A helical minibinder against Mycobacterium tuberculosis EsxH

The target is the ESAT-6-like protein EsxH: MSQIMYNYPAMLGHAGDMAGYAGTLQSLGAEIAVEQAALQSAWQGDTGITYQAWQAQWNQAMEDLVRAYHAMSSTHEANTMAMMARDTAEAAKWGG

The starting design is an 86-residue minibinder: MSLEEAQEALKEAAKELVESIIRAYKIAKEAEKTGSEGIIRKVKELKELLYPMAENIYEPLIMALDDEEDETVILYKELLEWLRNN

Co-folded model of the target and the binder:
Amino acid sequence: MSQIMYNYPAMLGHAGDMAGYAGTLQSLGAEIAVEQAALQSAWQGDTGITYQAWQAQWNQAMEDLVRAYHAMSSTHEANTMAMMARDTAEAAKWGG
Amino acid sequence: MSLEEAQEALKEAAKELVESIIRAYKIAKEAEKTGSEGIIRKVKELKELLYPMAENIYEPLIMALDDEEDETVILYKELLEWLRNN
């Protein structure tokens, strides 16, 4: 069995990066919402939906995206810790 | 939690994230039809963020699943291609 060496500090850093991206997404979503007046003025109906329907979809999509990215960060961290625990158990087998 | 359980949770979270990225991008793209320069700029900003976000997850998935043939790894590869072409 070949032993794969994992860079666990880097993997945990990836989880932190994901949380940072989630914050950036939340800010971007809010910025679009503050352009509401300009959006209502520009909306002409050629898109196939009304502005209000679009805005509701956008707000929901951004909330879902932020939540999904946080979940990804949490599950990646948990998986990394589970991998570390397995490596510790494997090392104990060889040590004993 | 067992490693197997943690991997399944990771796969589920990753699939949900792919769907969320695609949905958010498509909804943003619908607003470009307005011709509003403000919206077009924000859609560009979103795209510029979503691609490195998806790329940021791809390597961790490969490291965690250690299987390039895994459905979830392939799904992210396809997401990156899709984002690049759209």

The site is a long, largely hydrophobic face formed by the helices of EsxH. The binder's first helix runs from the target's Arg86 past Met72 to Trp58 and Trp54. Its second helix returns past the target's Leu28 and Tyr21 to His14. Two salt bridges join the chains, from binder Arg23 to target Asp64 and from binder Lys42 to target Glu31.

All structures and outcomes here are computed predictions, not measurements. Each candidate carries replacements in the binder and is compared with the current lead, initially the starting design.

The first candidate has histidine in place of Lys42, isoleucine in place of Met53 and leucine in place of Pro60. It is predicted to bind about as tightly as the starting design, which remains the lead. His42 gives up the salt bridge for broader packing around the target's Glu31, while Ile53 loses the target's Leu25 and Leu60 its Met18. Gains and losses along the second helix may cancel.

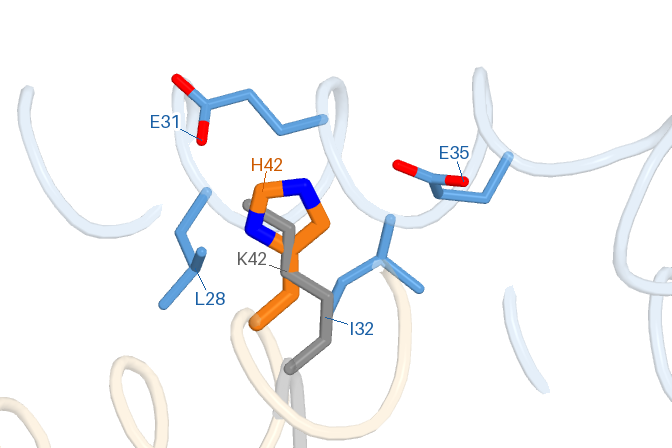
Histidine (orange) in place of Lys42 (gray), with the target's Leu28, Glu31, Ile32 and Glu35 in blue. In every panel, a dashed line is a polar contact in that particular model; the text counts only contacts that most of the models share.

With glutamine in place of Glu30, asparagine in place of Lys33 and threonine in place of Pro60, the binder is predicted to bind slightly more tightly, and this becomes the current lead. Thr60 hydrogen-bonds to the target's His14 while still lying against its Met18 and His76. Gln30 and Asn33, near the end of the first helix, only graze EsxH. The new bond may help, but its effect is not isolated.

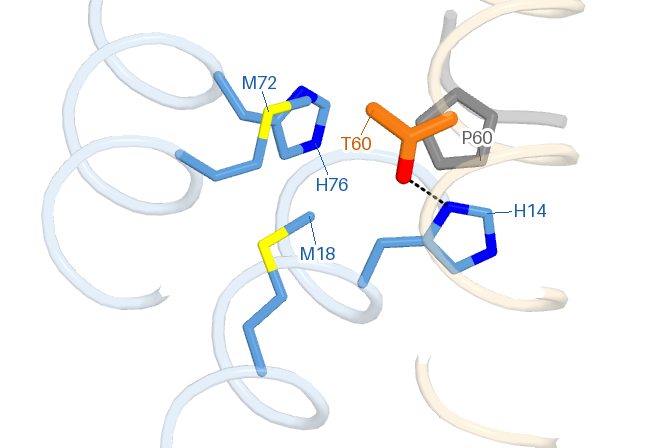
Threonine in place of Pro60, beside the target's His14, Met18, Met72 and His76.

Phenylalanine in place of Ala24 and tyrosine in place of Leu49 leave predicted binding about the same, and neither is kept. Phe24 meets the target's Trp58, Ala61, Met62 and Leu65, a patch that alanine hardly reaches, and Tyr49 exchanges the target's Leu25 for Leu28. Contacts lost elsewhere on the first helix may offset the added packing.

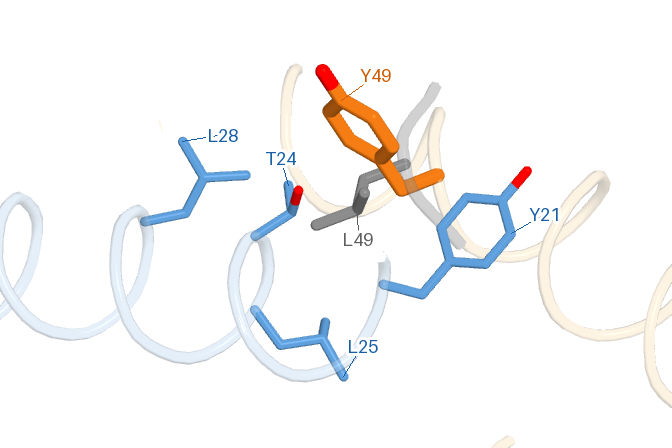
Tyrosine in place of Leu49, with the target's Tyr21, Thr24, Leu25 and Leu28.

A candidate with asparagine in place of Leu3, tryptophan in place of Leu17 and lysine in place of Gly38 is predicted to bind more weakly and is set aside. Asn3 hydrogen-bonds to the target's Arg86 but leaves its Ala82 and Met83. The binder's Trp17 and Ala14 both lose the target's Met72, while Lys38 stays peripheral. Poorer hydrophobic packing along the first helix is a plausible cause.

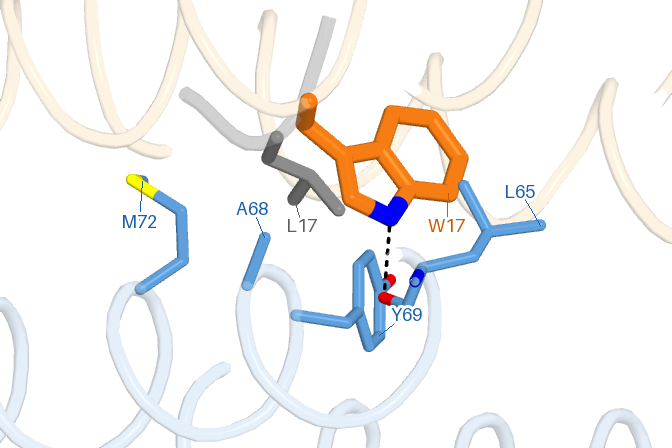
Tryptophan in place of Leu17, near the target's Leu65, Ala68, Tyr69 and Met72.

Histidine in place of Gly38, alone, makes no real difference to predicted binding, so the lead stands. The ring, near the start of the second helix, hydrogen-bonds to the target's Glu35, which glycine scarcely approaches, while the binder's Arg23 loses its salt bridge. Polar contacts at an interface's edge compete with water and may be worth little.

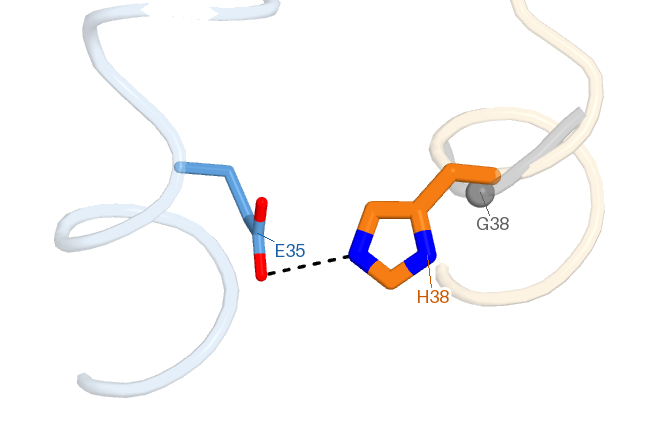
Histidine in place of Gly38, next to the target's Glu35.

Lysine in place of Glu45 with isoleucine in place of Thr60 is predicted to bind much like the lead and is not adopted. Lys45 removes a like-charge pairing with the target's Glu31, but the bridge from the binder's Lys42 to that glutamate also disappears. Ile60 rests on the target's His14 and His76, without threonine's hydrogen bond or its contact with Met18.

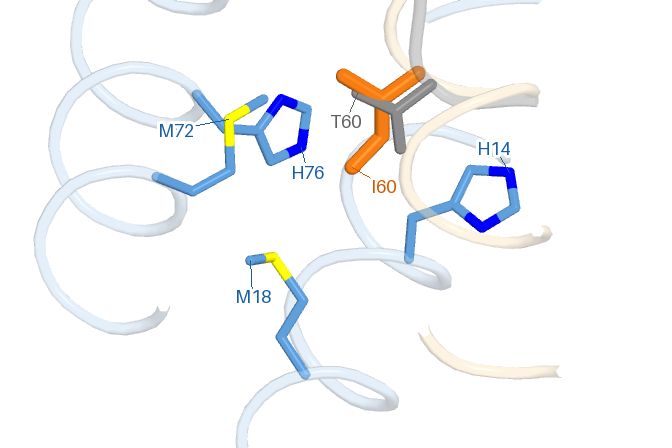
Isoleucine in place of Thr60, among the target's His14, Met18, Met72 and His76.

With lysine in place of Pro52 as its only replacement, the next candidate is predicted to bind more tightly and becomes the current lead. Both residues lie against the target's Tyr21, so the explanation may be in the backbone: proline lacks the amide hydrogen that a helix needs, and lysine could let the second helix settle better. Farther off, the binder's Ser36 gains a hydrogen bond to target Glu35, and its Met63 reaches target His14.

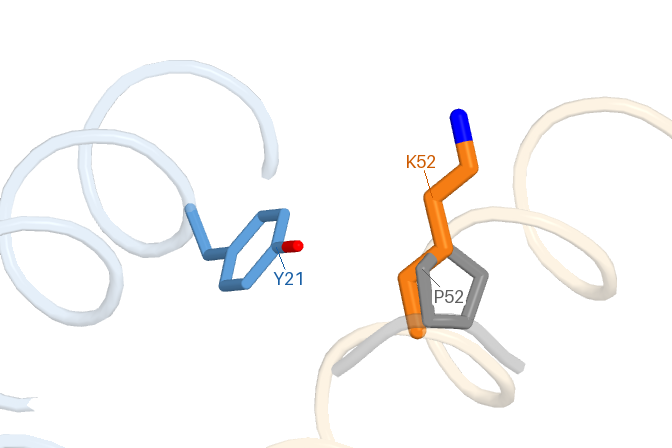
Lysine in place of Pro52, beside the target's Tyr21.

Isoleucine in place of Thr60 now comes with glutamate in place of Met63. This candidate is predicted to bind more tightly, and both replacements are carried forward. Ile60 covers the target's His14, Met18 and His76. Glu63 gives up methionine's packing on the target's Ala10 and Met11 and hydrogen-bonds to His14, as does the binder's Asn56. The histidine thus has both nonpolar cover and polar partners, which may explain the gain, though neither replacement can be credited alone.

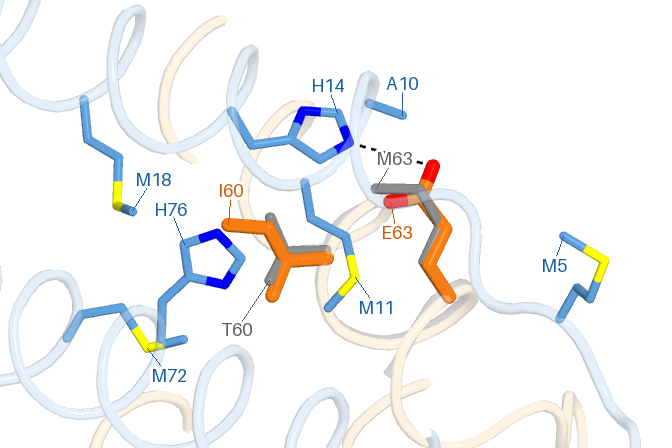
Glutamate in place of Met63 and isoleucine in place of Thr60, with target residues including Met11, His14, Met18 and His76.

Alanine in place of Ser20 and isoleucine in place of Met53 bring no appreciable change in predicted binding and are not kept. Ala20 touches the target's Leu65 as serine does, suggesting that the hydroxyl is dispensable. The shorter, branched Ile53 holds the target's Tyr21 and Tyr69 but falls short of Leu25.

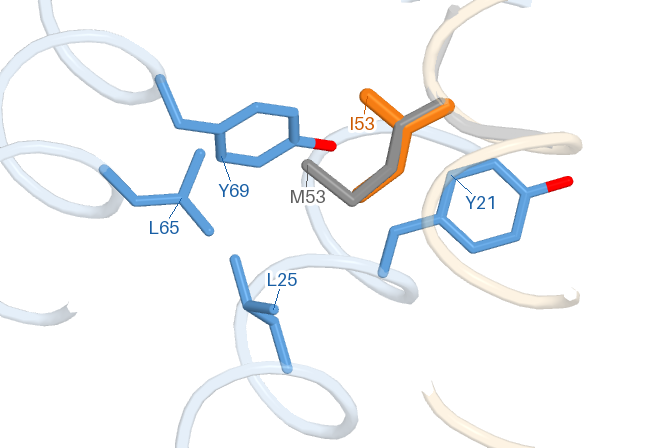
Isoleucine in place of Met53, with the target's Tyr21, Leu25, Leu65 and Tyr69.

Another candidate has glutamate in place of Gln30, lysine in place of Asn33 and aspartate in place of Glu59. Predicted binding is about level, and the lead is unchanged. Position 30 remains marginal, Lys33 loosens a contact with the target's Thr47, and Asp59 still meets its His14. Restoring the starting residues at 30 and 33 appears to cost little.

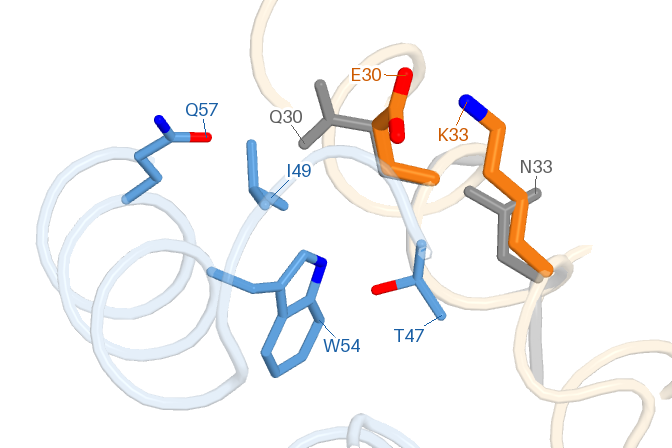
Glutamate in place of Gln30 and lysine in place of Asn33, near the target's Thr47, Ile49, Trp54 and Gln57.

With leucine in place of Ile27 and isoleucine in place of Glu45, the binder is predicted to bind about equally well, and the lead stays. Leu27 loses packing against the target's Trp54 but preserves the backbone hydrogen bond to it and the contacts with Gln57 and Trp58. Ile45 meets only the target's Leu28, as glutamate does, so its greater hydrophobicity finds no new partner.

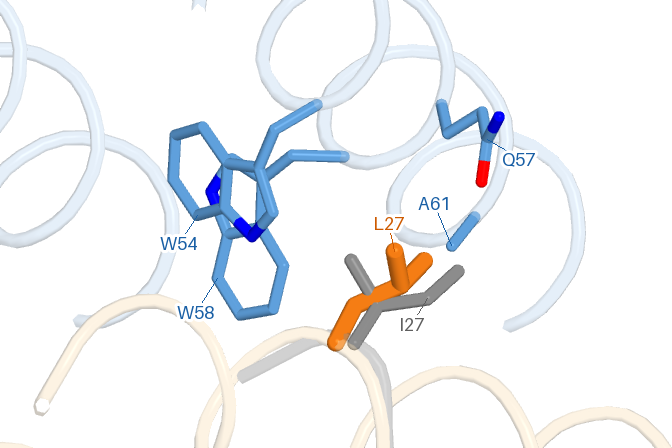
Leucine in place of Ile27, with the target's Trp54, Gln57, Trp58 and Ala61.

Around the turn between the first two helices, a candidate carries leucine in place of Ala31, leucine in place of Thr34 and histidine in place of Ile39. It is predicted to bind slightly more weakly and is dropped. Leu34 loses the target's Trp43, and the backbone hydrogen bonds from positions 31 and 39 to its Gln36 and Glu35 disappear, although His39 bonds to Gln36. The bulkier set may fit this corner less closely.

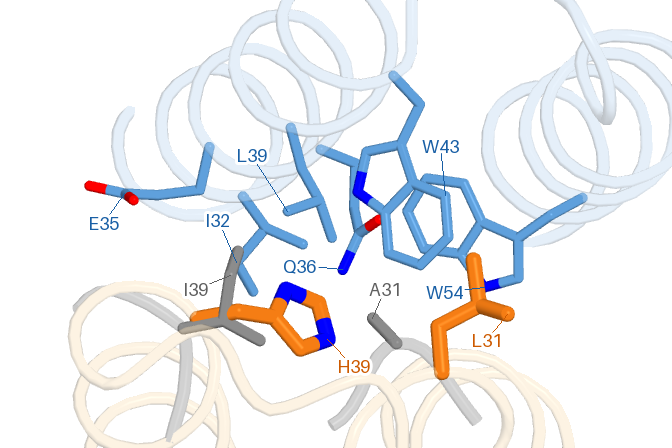
Histidine in place of Ile39 and leucine in place of Ala31, with target residues including Glu35, Gln36, Trp43 and Trp54.

Valine in place of Glu16, glutamate in place of Arg23 and tryptophan in place of Met53 give a candidate predicted to bind far more weakly, and none is retained. Val16 remains peripheral. Glu23 loses the bridge to the target's Asp64 and could be repelled by it. Trp53 leaves the target's Leu25 for Ala22 and Leu65, perhaps crowding the middle of the interface. Charge reversal, bulk or both could be responsible.

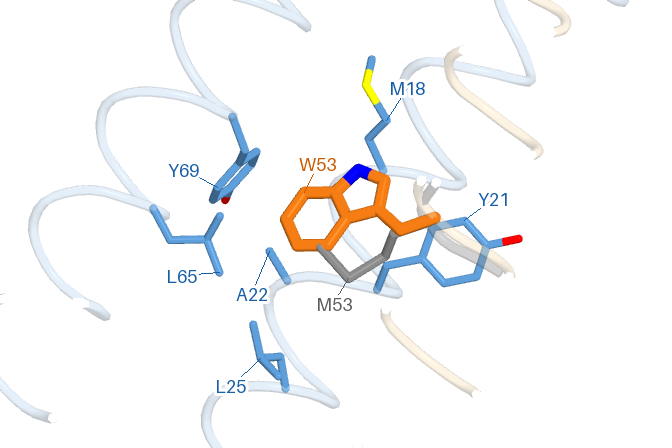
Tryptophan in place of Met53, among the target's Met18, Tyr21, Ala22, Leu25, Leu65 and Tyr69.

The candidate with only phenylalanine in place of Leu49 is predicted to bind far more weakly, so leucine stays. The ring meets the same target residues, Tyr21, Thr24 and Leu25, and these local contacts do not explain the drop. Losses at the binder's Arg23, Ala31 and Lys42 hint at a shifted fit. Size alone is a doubtful explanation, since tyrosine is tolerated here alongside Phe24 in an earlier background.

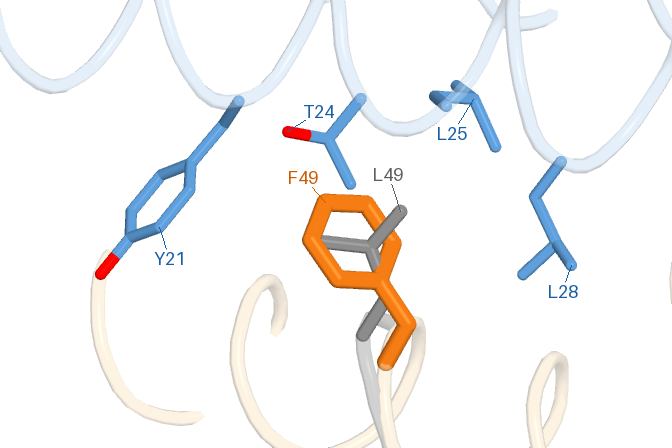
Phenylalanine in place of Leu49, with the target's Tyr21, Thr24, Leu25 and Leu28.

Arginine in place of Lys15, paired with isoleucine in place of Met53, leaves predicted binding essentially unchanged, and the lead holds. Neither residue at position 15 makes lasting contact with EsxH. Ile53 again keeps the target's Tyr21 and Tyr69 while releasing Leu25.

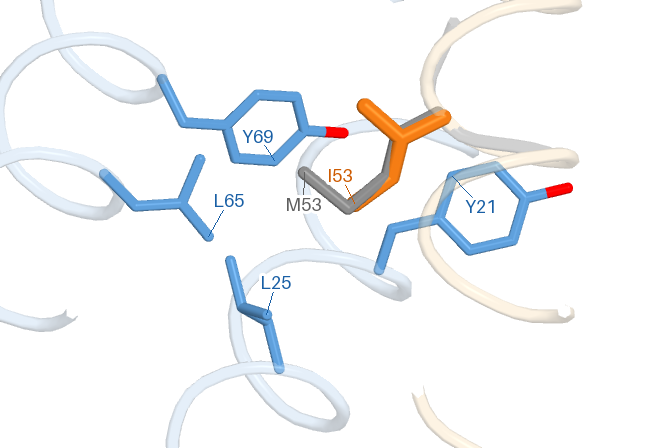
Isoleucine in place of Met53, near the target's Tyr21, Leu25, Leu65 and Tyr69.

With tyrosine in place of Leu3 and tyrosine in place of Ile60, the binder is predicted to bind more weakly, and both are discarded. Tyr3 loses the target's Ala82. Tyr60 hydrogen-bonds to the target's Asn79, Thr80 and His76 backbone but leaves Met18, and the binder's Leu10 parts from His76. The new bonds may not repay the lost nonpolar packing and the cost of removing water from polar groups.

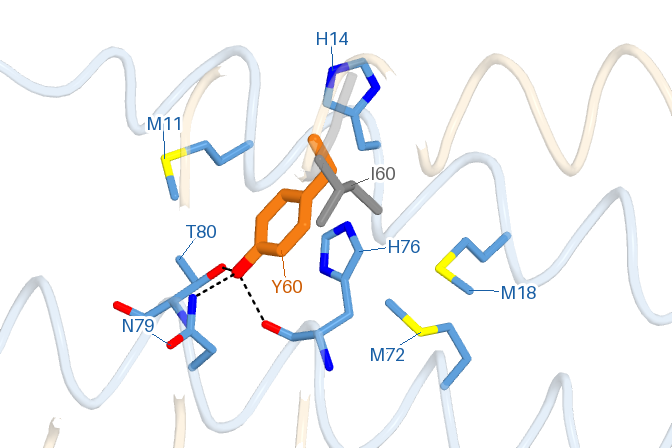
Tyrosine in place of Ile60, with target residues including His14, Met18, His76, Asn79 and Thr80.

Tyrosine in place of Arg23 and tryptophan in place of Lys42 yield about the same predicted binding and do not displace the lead. Both positions lose their salt bridges. Instead, Tyr23 lies on the target's Ala61, while Trp42 meets its Ile32 and Trp58 and hydrogen-bonds to its Leu28 backbone. Either the packing compensates or the bridges contribute little.

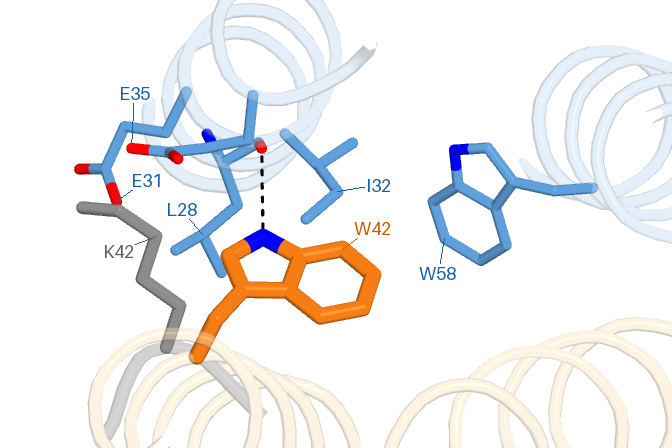
Tryptophan in place of Lys42, with the target's Leu28, Glu31, Ile32, Glu35 and Trp58.

A candidate combining isoleucine in place of Met53 with aspartate in place of Glu59 is predicted to bind about as tightly as the lead, which is retained. Ile53 once more forgoes the target's Leu25, and the shorter Asp59 still reaches its His14. Both conservative replacements seem well tolerated.

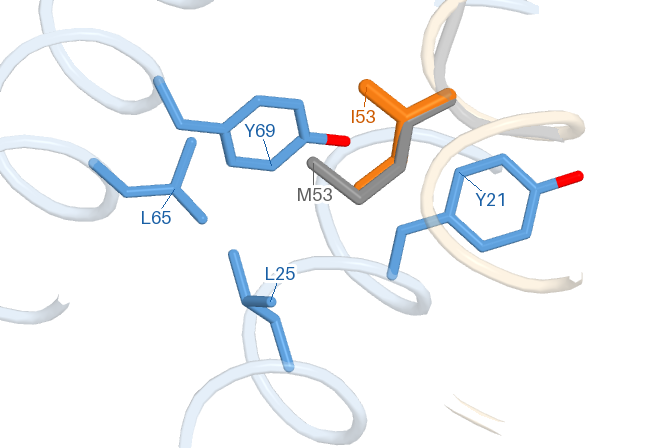
Isoleucine in place of Met53, beside the target's Tyr21, Leu25, Leu65 and Tyr69.

Isoleucine in place of Leu3, isoleucine in place of Leu10 and threonine in place of Glu63 hardly alter predicted binding and are not taken up. Ile3 loses the target's Arg86 but keeps Ala82 and Met83, and Ile10 retains leucine's partners. Thr63 trades the hydrogen bond to the target's His14 for packing on its Asn7 and Met11, so that bond appears replaceable.

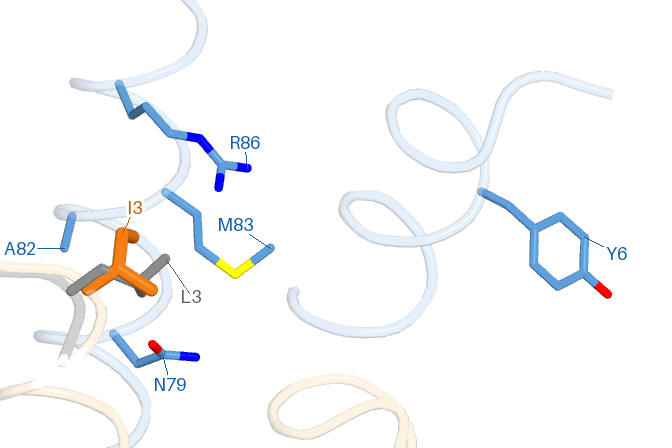
Isoleucine in place of Leu3, near the target's Tyr6, Asn79, Ala82, Met83 and Arg86.

The best design overall carries Gln30, Asn33, Lys52, Ile60 and Glu63. It is predicted to bind far more tightly than the starting design, with a confidently modelled interface.

Its sequence is: MSLEEAQEALKEAAKELVESIIRAYKIAKQAENTGSEGIIRKVKELKELLYKMAENIYEILIEALDDEEDETVILYKELLEWLRNN

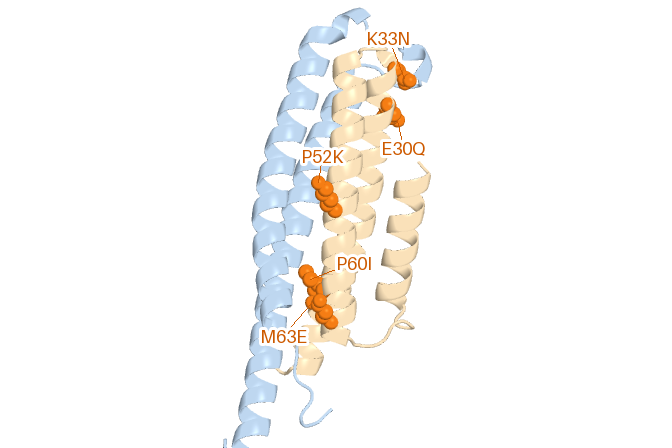
The final complex, with EsxH pale blue, the binder pale orange and side chains that differ from the start as orange spheres.

The predictions favor two helices laying mostly aliphatic side chains along EsxH. On the first, the binder's Leu3 covers the target's Ala82 and Met83, its Leu10 and Leu17 flank target Met72, and its Ile27 meets target Trp54 and Trp58. On the second, the binder's Leu46, Leu49 and Met53 cover the target from Ile32 to Tyr21, with isoleucine an acceptable alternative at 53. Lysine rather than proline at binder position 52 is the one gain traced to a single replacement. Near the target's His14, the favored combination is Ile60 with a polar residue at 63.

The clearest thing to avoid is phenylalanine at binder position 49. Tryptophan at 17 or 53, tyrosine at 60, asparagine or tyrosine at 3, glutamate at 23 and, more mildly, bulk around the turn are also suspect, though each occurs only in combinations predicted to bind more weakly. Individual salt bridges and hydrogen bonds appear exchangeable, and the predictions favor preserving the close nonpolar fit over simply adding polar contacts.